# Designing a minibinder for a Streptomyces NADPH-dependent F420 reductase

The binder covers a surface of mixed character, where aromatic and aliphatic side chains lie among lysines, glutamines and exposed loop backbone. This surface belongs to the NADPH-dependent F420 reductase of Streptomyces, and the sequence used may be a single domain of it. All structures and effects on binding described here come from computational prediction, not from laboratory tests.

Target sequence: MKVVKAFNTTFAGLLTAGEGHGFPLDVLIAGDDSAAKDKIAQFVRSAAMRPLDVGPLRRARELEAMGFLHISLQQPLQLDWQSSIKILP

Starting binder, 90 residues: MSSSKDLIKAALKAIAKRLQKALRKFAKKNGKSPEFIKKIDEQIENELEKANEEVDEFDFDEDDKEKVKAILPFLAAKLLDGVAQFLADQ

Predicted complex (target, then binder):
């Protein structure tokens, strides 16, 4: 498993725009190395997206599951790959 | 047969090119050396090559449109995480 996991919850179209639906996209970053996560967060912010540190690397399993769920919902919910996952405060 | 794979590969290449542009801009803004930029370019190309190999090895039914649509975001995420890992190691 990679040291960081960051992009399972973000669809490819979002990589080209940096945002969707008129707001910054969330990038959920899991990893055991704080310095590594900070470097990824700096890049994510530079791309006009919002980085969120979700904790240790073991959380990558949950991010992968979220990504699979998001993919599986595209057809039944007629989202046509235009949806994103965002944490709302 | 290869038209779905060719389309996926073209989309992956377009994503990699956008990532390269964004990372070069990020590197320039942060005063990174030309050698760092060269390493970024090389890493993106390596990750794209790996993603293309996975497309060639992926066993999917061309008639299952939802599986074909899902393959691109899955591989794009792996490509991005590969580049993210490289950045984390710098």
């Amino acid at each position: 498993m990679k040291v960081v996991k960051a992009f399972n919850t973000t669809f490819a179209g979002l990589l080209t725009a940096g945002e969707g639906h008129g707001f910054p996209l969330d990038v959920l970053i899991a990893g055991d190395d704080s310095a590594a996560k900070d470097k990824i967060a700096q890049f994510v912010r530079s791309a006009a997206m919002r980085p969120l540190d979700v904790g240790p690397l073991r959380r990558a399993r949950e991010l992968e599951a979220m990504g699979f769920l998001h993919i599986s919902l595209q057809q039944p919910l007629q989202l046509d790959w235009q949806s994103s996952i965002k944490i709302l405060p | 047969m290869s038209s779905s794979k060719d389309l996926i590969k073209a989309a992956l290449k377009a994503i990699a090119k956008r990532l390269q542009k964004a990372l070069r801009k990020f590197a320039k803004k942060n005063g990174k050396s030309p050698e760092f930029i060269k390493k970024i370019d090389e890493q993106i190309e390596n990750e794209l090559e790996k993603a293309n190999e996975e497309v060639d090895e992926f066993d999917f039914d061309e008639d299952d449109k939802e599986k074909v649509k899902a393959i691109l975001p899955f591989l794009a995420a792996k490509l991005l995480d590969g580049v993210a890992q490289f950045l984390a190691d710098q």

The binder meets the target mainly through its helices 1 and 3. Each round makes replacements in the template, the best design so far, and is compared with it. Target residues are labelled as such, and all others are the binder's.

## Round 1

The replacements are Ala22→Ile in helix 1 and Lys69→Ser and Leu87→Gln in helix 3. Ala22 rests on target Phe43, Lys69 on target Trp81, and Leu87 on target Ile40 and Phe43.

The variant is inferior by the score, with no reliable binding pose. Crowding at 22, shortening at 69 or polarity at 87 could each be responsible.

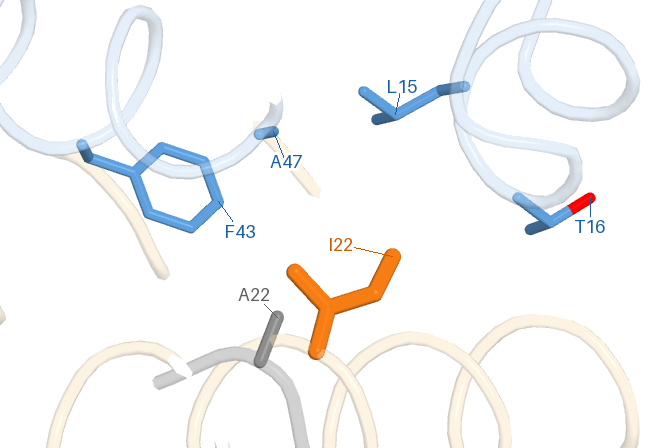
Ala22→Ile near target Leu15, Phe43 and Ala47, with the old side chain gray, the new one orange and target residues blue. These views use one predicted model apiece and draw its polar contacts as dashes; the description keeps to bonds found in a majority of the models.

## Round 2

Ile15→Ala trims a helix 1 residue that grazes target Leu15. Ala88→Asp changes a helix 3 residue lying against target Ala36.

By the score this pair is inferior, and its placement is uncertain. A carboxylate may suit the nonpolar contact poorly, though the trimming could also matter.

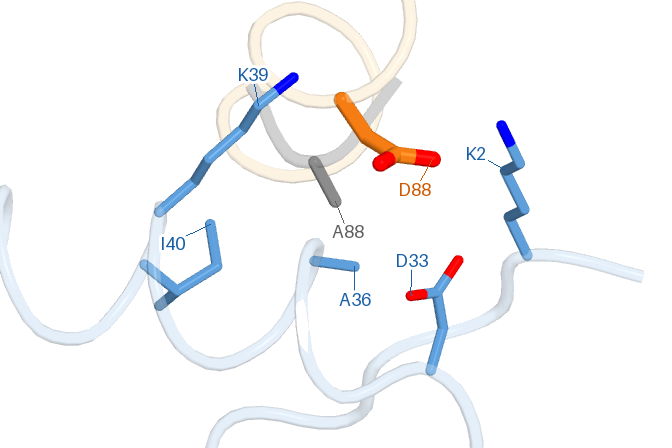
Ala88→Asp beside target Ala36, Lys39 and Ile40.

## Round 3

Helix 3 receives Lys69→Arg, Ala84→Glu and Leu87→Met. Lys69 touches target Trp81, Ala84 lightly meets target Val4, Phe7 and Ile40, and Leu87 contacts target Ile40 and Phe43.

The score rates the result inferior, and no dependable complex emerges. Two changes are conservative, so suspicion falls on the new charge at 84, amid hydrophobic residues.

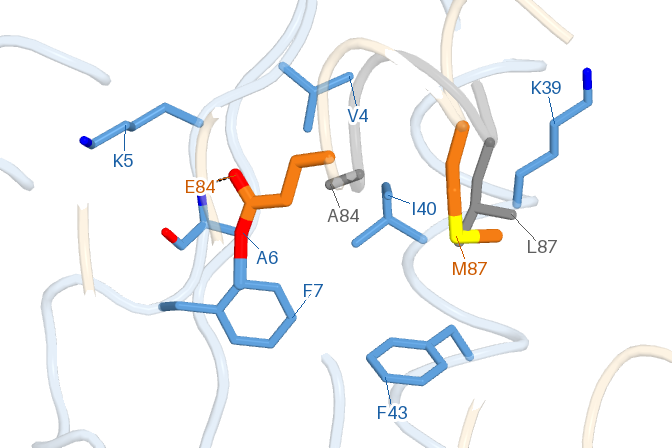
Ala84→Glu and Leu87→Met with target Val4, Phe7, Ile40 and Phe43.

## Round 4

Gln85→Val replaces a residue that touches target Val3 and hydrogen-bonds to the target Val4 backbone. Leu87→Gly removes the side chain facing target Ile40 and Phe43.

This design is inferior by the score and lacks a trustworthy pose. Valine has no side-chain hydrogen bond to offer, and glycine probably costs both packing and helix stability.

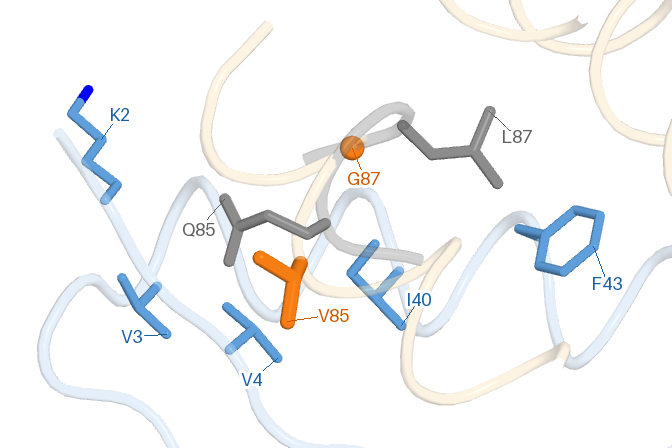
Gln85→Val and Leu87→Gly with target Val3, Val4, Ile40 and Phe43.

## Round 5

Glu66→Ser, Phe74→Tyr and Ala88→Asp all lie in helix 3. The original residues touch target Gln75, Phe68 (faintly) and Ala36, respectively.

Again the score is inferior and the pose unresolved. Asp88, shared with round 2, is a plausible cause but is not isolated.

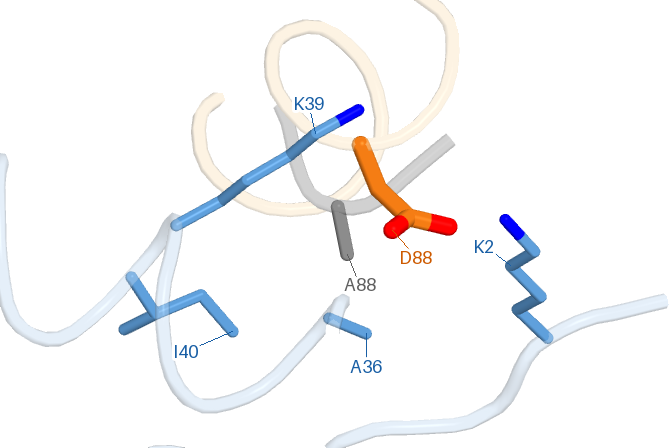
Ala88→Asp near target Lys2, Ala36 and Lys39.

## Round 6

This round combines Arg18→Gly, Leu23→Ile and Asp81→Ile. In helix 1, Arg18 brushes target Thr16 and Ala17, and Leu23 meets target Phe43. In helix 3, Asp81 touches target Lys2, forms a salt bridge with target Lys5, and bonds to the backbone of target Ala6 and Phe7.

The combination proves inferior by the score, without a credible pose. Losing the aspartate's polar network may explain it, as may a helix-weakening glycine.

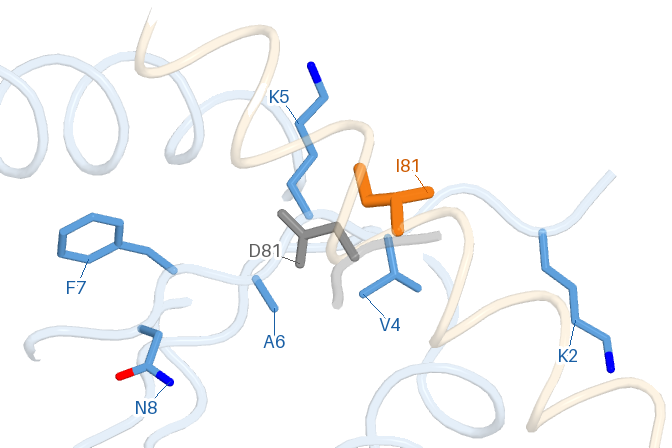
Asp81→Ile among target Lys2, Lys5, Ala6 and Phe7.

## Round 7

Asp81→Glu lengthens the acid paired with target Lys5. Gln90→Trp changes the final residue, whose backbone hydrogen-bonds to target Lys39.

The score is essentially level, and the starting design remains the template. Glu81 keeps the salt bridge but drops the backbone bonds, while Trp90 leans on target Lys39. The charge at 81 may matter more than its exact geometry.

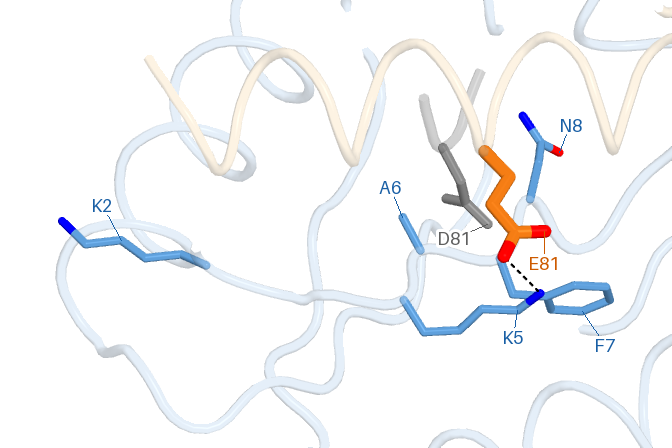
Asp81→Glu with target Lys5, Ala6 and Phe7.

## Round 8

The sole replacement is Pro73→Asn, in helix 3, where proline sits against target Phe11 and Trp81.

The variant is superior by the score and becomes the template. Asn73 keeps both aromatic contacts and adds a hydrogen bond to the target Ala12 backbone, while Glu66 gains one to target Trp81. The new bonds probably help, and removing proline may also regularize the helix.

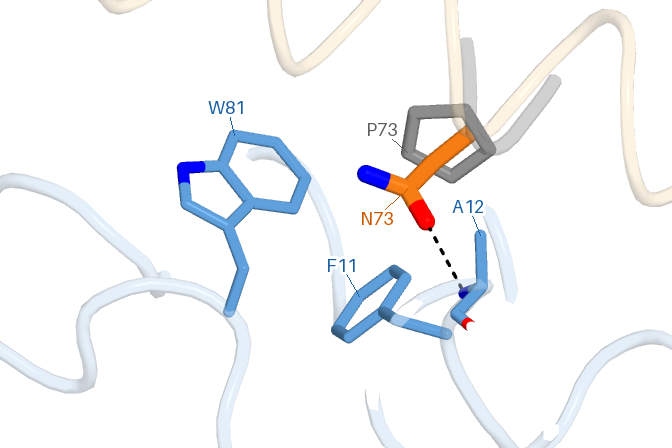
Pro73→Asn with target Phe11, Ala12 and Trp81.

## Round 9

Phe26→Tyr alters a helix 1 ring touching target Gln42, Phe43 and Ser46. In helix 3, Ala70→Leu and Ala77→Leu enlarge residues that meet target Trp81 and, marginally, target Phe7.

By the score the trio is superior, and all three carry forward. Tyr26 trades target Ser46 for Lys39, Leu70 stays on target Trp81, and Leu77 reaches target Asn8. Arg18 also gains a bond to the target Ala47 backbone. Fuller packing is a likely reason, though no single replacement can be credited.

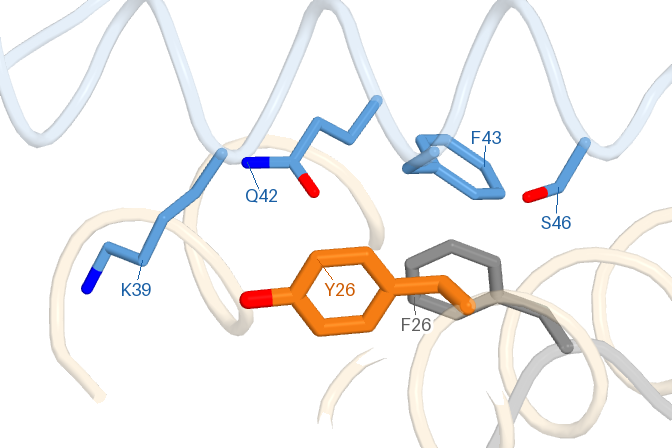
Phe26→Tyr with target Lys39, Gln42, Phe43 and Ser46.

## Round 10

Leu87→Lys is tested alone. The leucine now contacts target Lys39, Ile40 and Phe43, and has a backbone hydrogen bond with that lysine.

The result is far inferior by the score, and no reliable pose remains. Lysine presumably brings charge into a hydrophobic contact, next to another positive side chain.

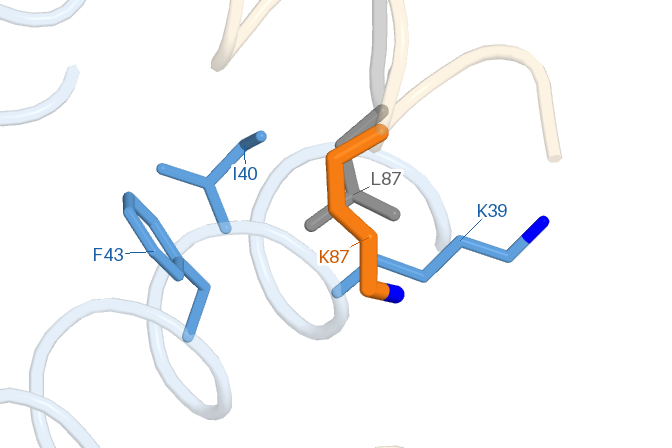
Leu87→Lys facing target Lys39, Ile40 and Phe43.

## Round 11

Near the end of helix 3 come Ala84→Met and Asp89→Asn. Ala84 touches target Ile40, and Asp89 hydrogen-bonds to the target Lys2 backbone.

The score hardly moves, so neither is kept. Met84 extends to target Phe43 and Asn89 preserves the bond, but Ile15, Asp81 and Val83 each lose a contact, perhaps offsetting the gain.

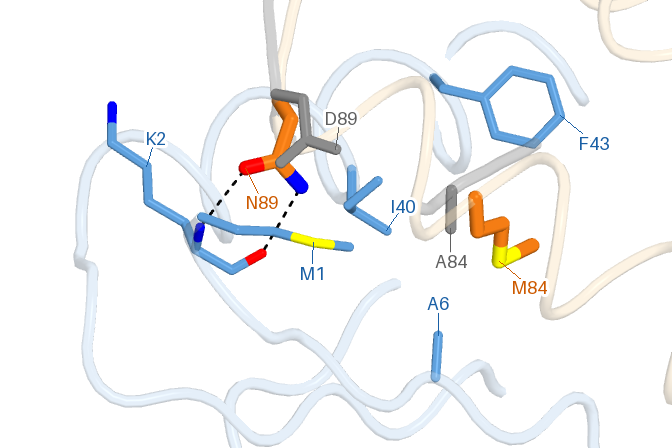
Ala84→Met and Asp89→Asn with target Lys2, Ile40 and Phe43.

## Round 12

Asn30→Glu, in helix 1, joins Lys69→Met and Ala84→Met. Asn30 hydrogen-bonds to target Gln42, Lys69 pairs with target Asp80 while lying on target Trp81, and Ala84 meets target Ile40.

This set is inferior by the score. Glu30 only grazes target Gln42, Met69 gives up the salt bridge, and Arg18 loses its bond to target Ala47. Since Met84 is tolerated in round 11, these polar losses are the likelier cause.

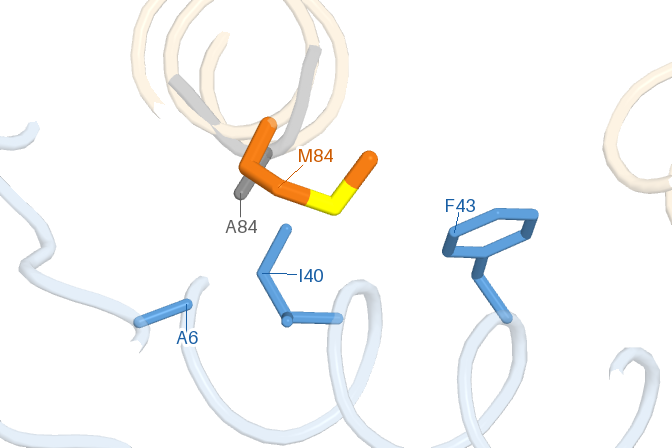
Ala84→Met near target Ala6, Ile40 and Phe43.

## Round 13

Helix 3 takes Glu66→Gln, Asn73→Tyr and Gln85→Val. Glu66 sits near the like-charged target Asp80. Asn73 touches target Phe11 and Trp81 and bonds to the target Ala12 backbone, while Gln85 bonds to the backbone of target Lys2 and Val4.

The score marks the variant inferior. Gln66 hydrogen-bonds to target Trp81, but Tyr73 shifts to target Phe11 and Ile71, and Val85 scarcely reaches target Val4. The lost backbone bonds probably outweigh any relief of repulsion.

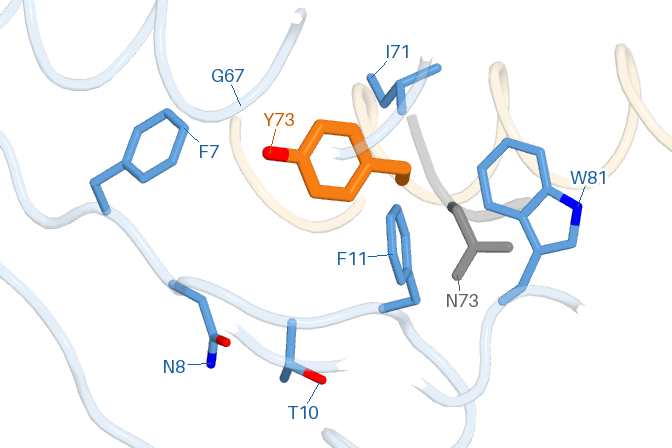
Asn73→Tyr with target Phe11, Ile71 and Trp81.

## Round 14

The replacements are Lys29→Leu, Asn73→Leu and Asp89→Trp. Lys29, in helix 1, has no consistent target contact. Asn73 and Asp89 bond to the backbone of target Ala12 and Lys2, respectively.

By the score this design is far inferior. Leu29 skims target Ser46, Leu73 retains the contacts with target Phe11 and Trp81, and Trp89 rests on target Val3. Both backbone bonds vanish, as does the one from Arg18 to target Ala47, suggesting that nonpolar contact cannot substitute for them.

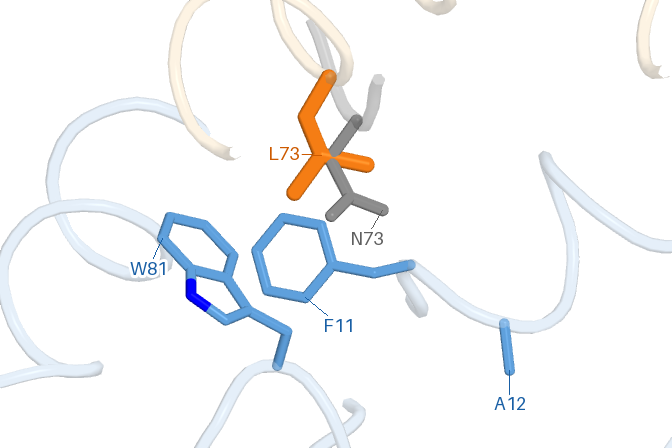
Asn73→Leu with target Phe11, Ala12 and Trp81.

## Round 15

Ile15→Leu changes a helix 1 residue touching target Ala12 and Leu15. Leu80→Val shortens a helix 3 residue touching target Asn8 and Phe43.

The pair is far superior by the score and forms the new template. Binder Leu15 stays on target Leu15, Val80 meets target Phe7 and Leu15, and both Leu77 and Ala84 now contact target Phe7. The reshaped side chains may let helix 3 settle against that ring, although their separate contributions are unknown.

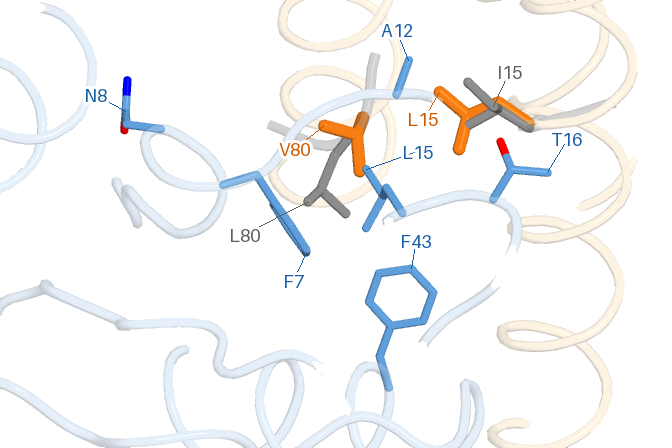
Ile15→Leu and Leu80→Val with target Phe7, Asn8, Leu15 and Phe43.

## Round 16

Arg18→Lys is paired with Leu77→Ala. Arg18 bonds to the backbone of target Leu15, Thr16 and Ala47, and Leu77 lies against target Phe7.

An inferior score follows. Lys18 bonds to the backbone of target Thr16 and Ala17 instead, Ala77 has no lasting contact, and Val80 leaves target Leu15. Either the arginine's wider bonding reach or the leucine's bulk may be missed.

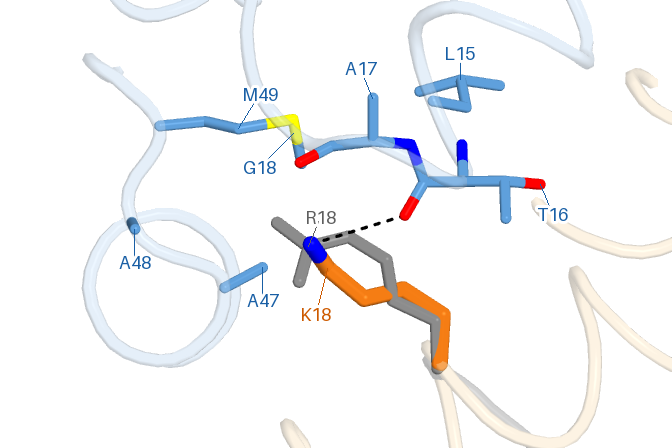
Arg18→Lys with target Leu15, Thr16, Ala17 and Ala47.

## Round 17

Ala22→Leu alone enlarges the helix 1 residue lying against target Phe43 and Ala47.

The larger residue is inferior by the score. Leu22 keeps both partners, but Arg18 loses target Ala47 and Lys25 loses target Ser46. Extra bulk probably pushes the helix outward, which would also fit Ile22 in round 1.

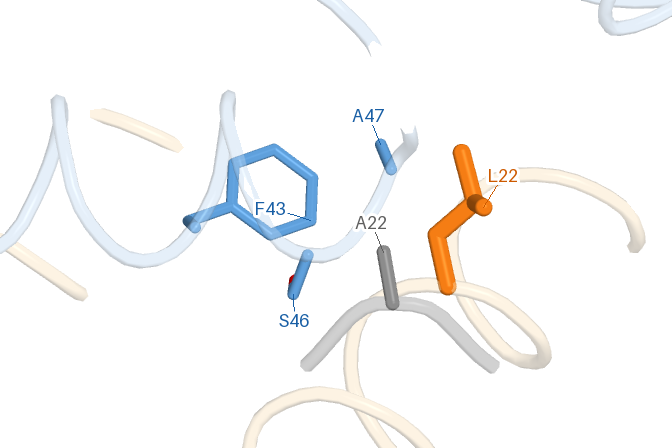
Ala22→Leu with target Phe43, Ser46 and Ala47.

## Round 18

Lys69→Tyr and Leu70→Val alter neighbours that both touch target Trp81. Lys69 also forms the salt bridge with target Asp80.

The score places this variant far inferior to the template. Both new residues still meet target Trp81, but the bridge is gone, and further along helix 3, Leu77 leaves target Phe7 and Val80 leaves target Leu15. The helix may have shifted out of its favorable seating.

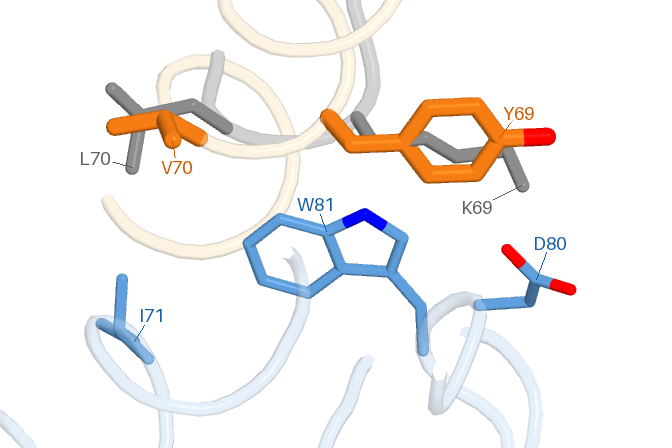
Lys69→Tyr and Leu70→Val with target Ile71, Asp80 and Trp81.

## Round 19

Helix 3 receives Glu66→Phe, Leu87→Ile and Asp89→Asn. Glu66 bonds to target Trp81 near target Asp80, Leu87 contacts target Lys39, Ile40 and Phe43, and Asp89 touches target Met1 and bonds to the target Lys2 backbone.

By the score the two designs are about equal, so the template stands. Phe66 lies on target Gln75 and Trp81, Ile87 retains both hydrophobic partners, and Asn89 keeps the bond. The Lys69 salt bridge disappears, so it seems dispensable in this combination.

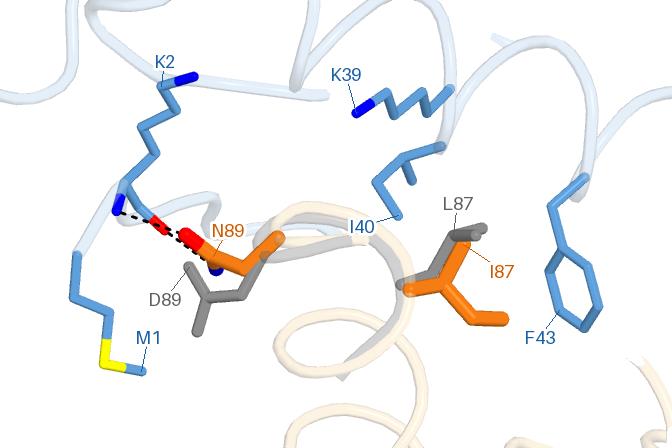
Leu87→Ile and Asp89→Asn with target Lys2, Ile40 and Phe43.

## The final design

The best design comes from round 15. It carries Ile15→Leu, Phe26→Tyr, Ala70→Leu, Pro73→Asn, Ala77→Leu and Leu80→Val, is far superior to the start by the score, and has a confidently predicted interface.

Final sequence: MSSSKDLIKAALKALAKRLQKALRKYAKKNGKSPEFIKKIDEQIENELEKANEEVDEFDFDEDDKEKVKLILNFLALKLVDGVAQFLADQ

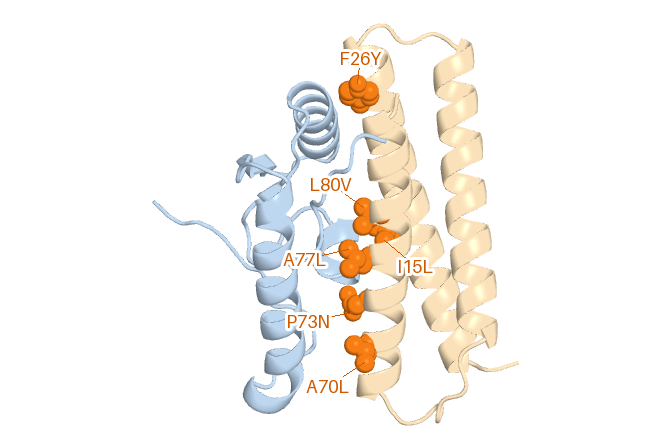
The final complex, with the target pale blue, the binder pale orange and side chains differing from the start as orange spheres.

## What this target wants from a binder

The predictions favor well-fitted nonpolar contacts at three sites. Target Phe43 takes a small Ala22, Leu23, an aromatic residue at 26, and leucine or isoleucine at 87. Target Phe7 and Leu15 are covered by binder Leu15, Leu77, Val80 and Ala84. Target Trp81 is met by Lys69 and Leu70.

Around these sites, the predictions favor side chains that hydrogen-bond to the target's backbone: Arg18, Asn73, Gln85, and aspartate or asparagine at 89. They also support an acid at 81, opposite target Lys5.

The clearest things to avoid, each tested alone, are lysine at 87, leucine at 22 and proline at 73. Acids at 84 or 88, and hydrophobic replacements for the backbone-bonding residues, also look unfavorable, though that evidence comes only from combined changes.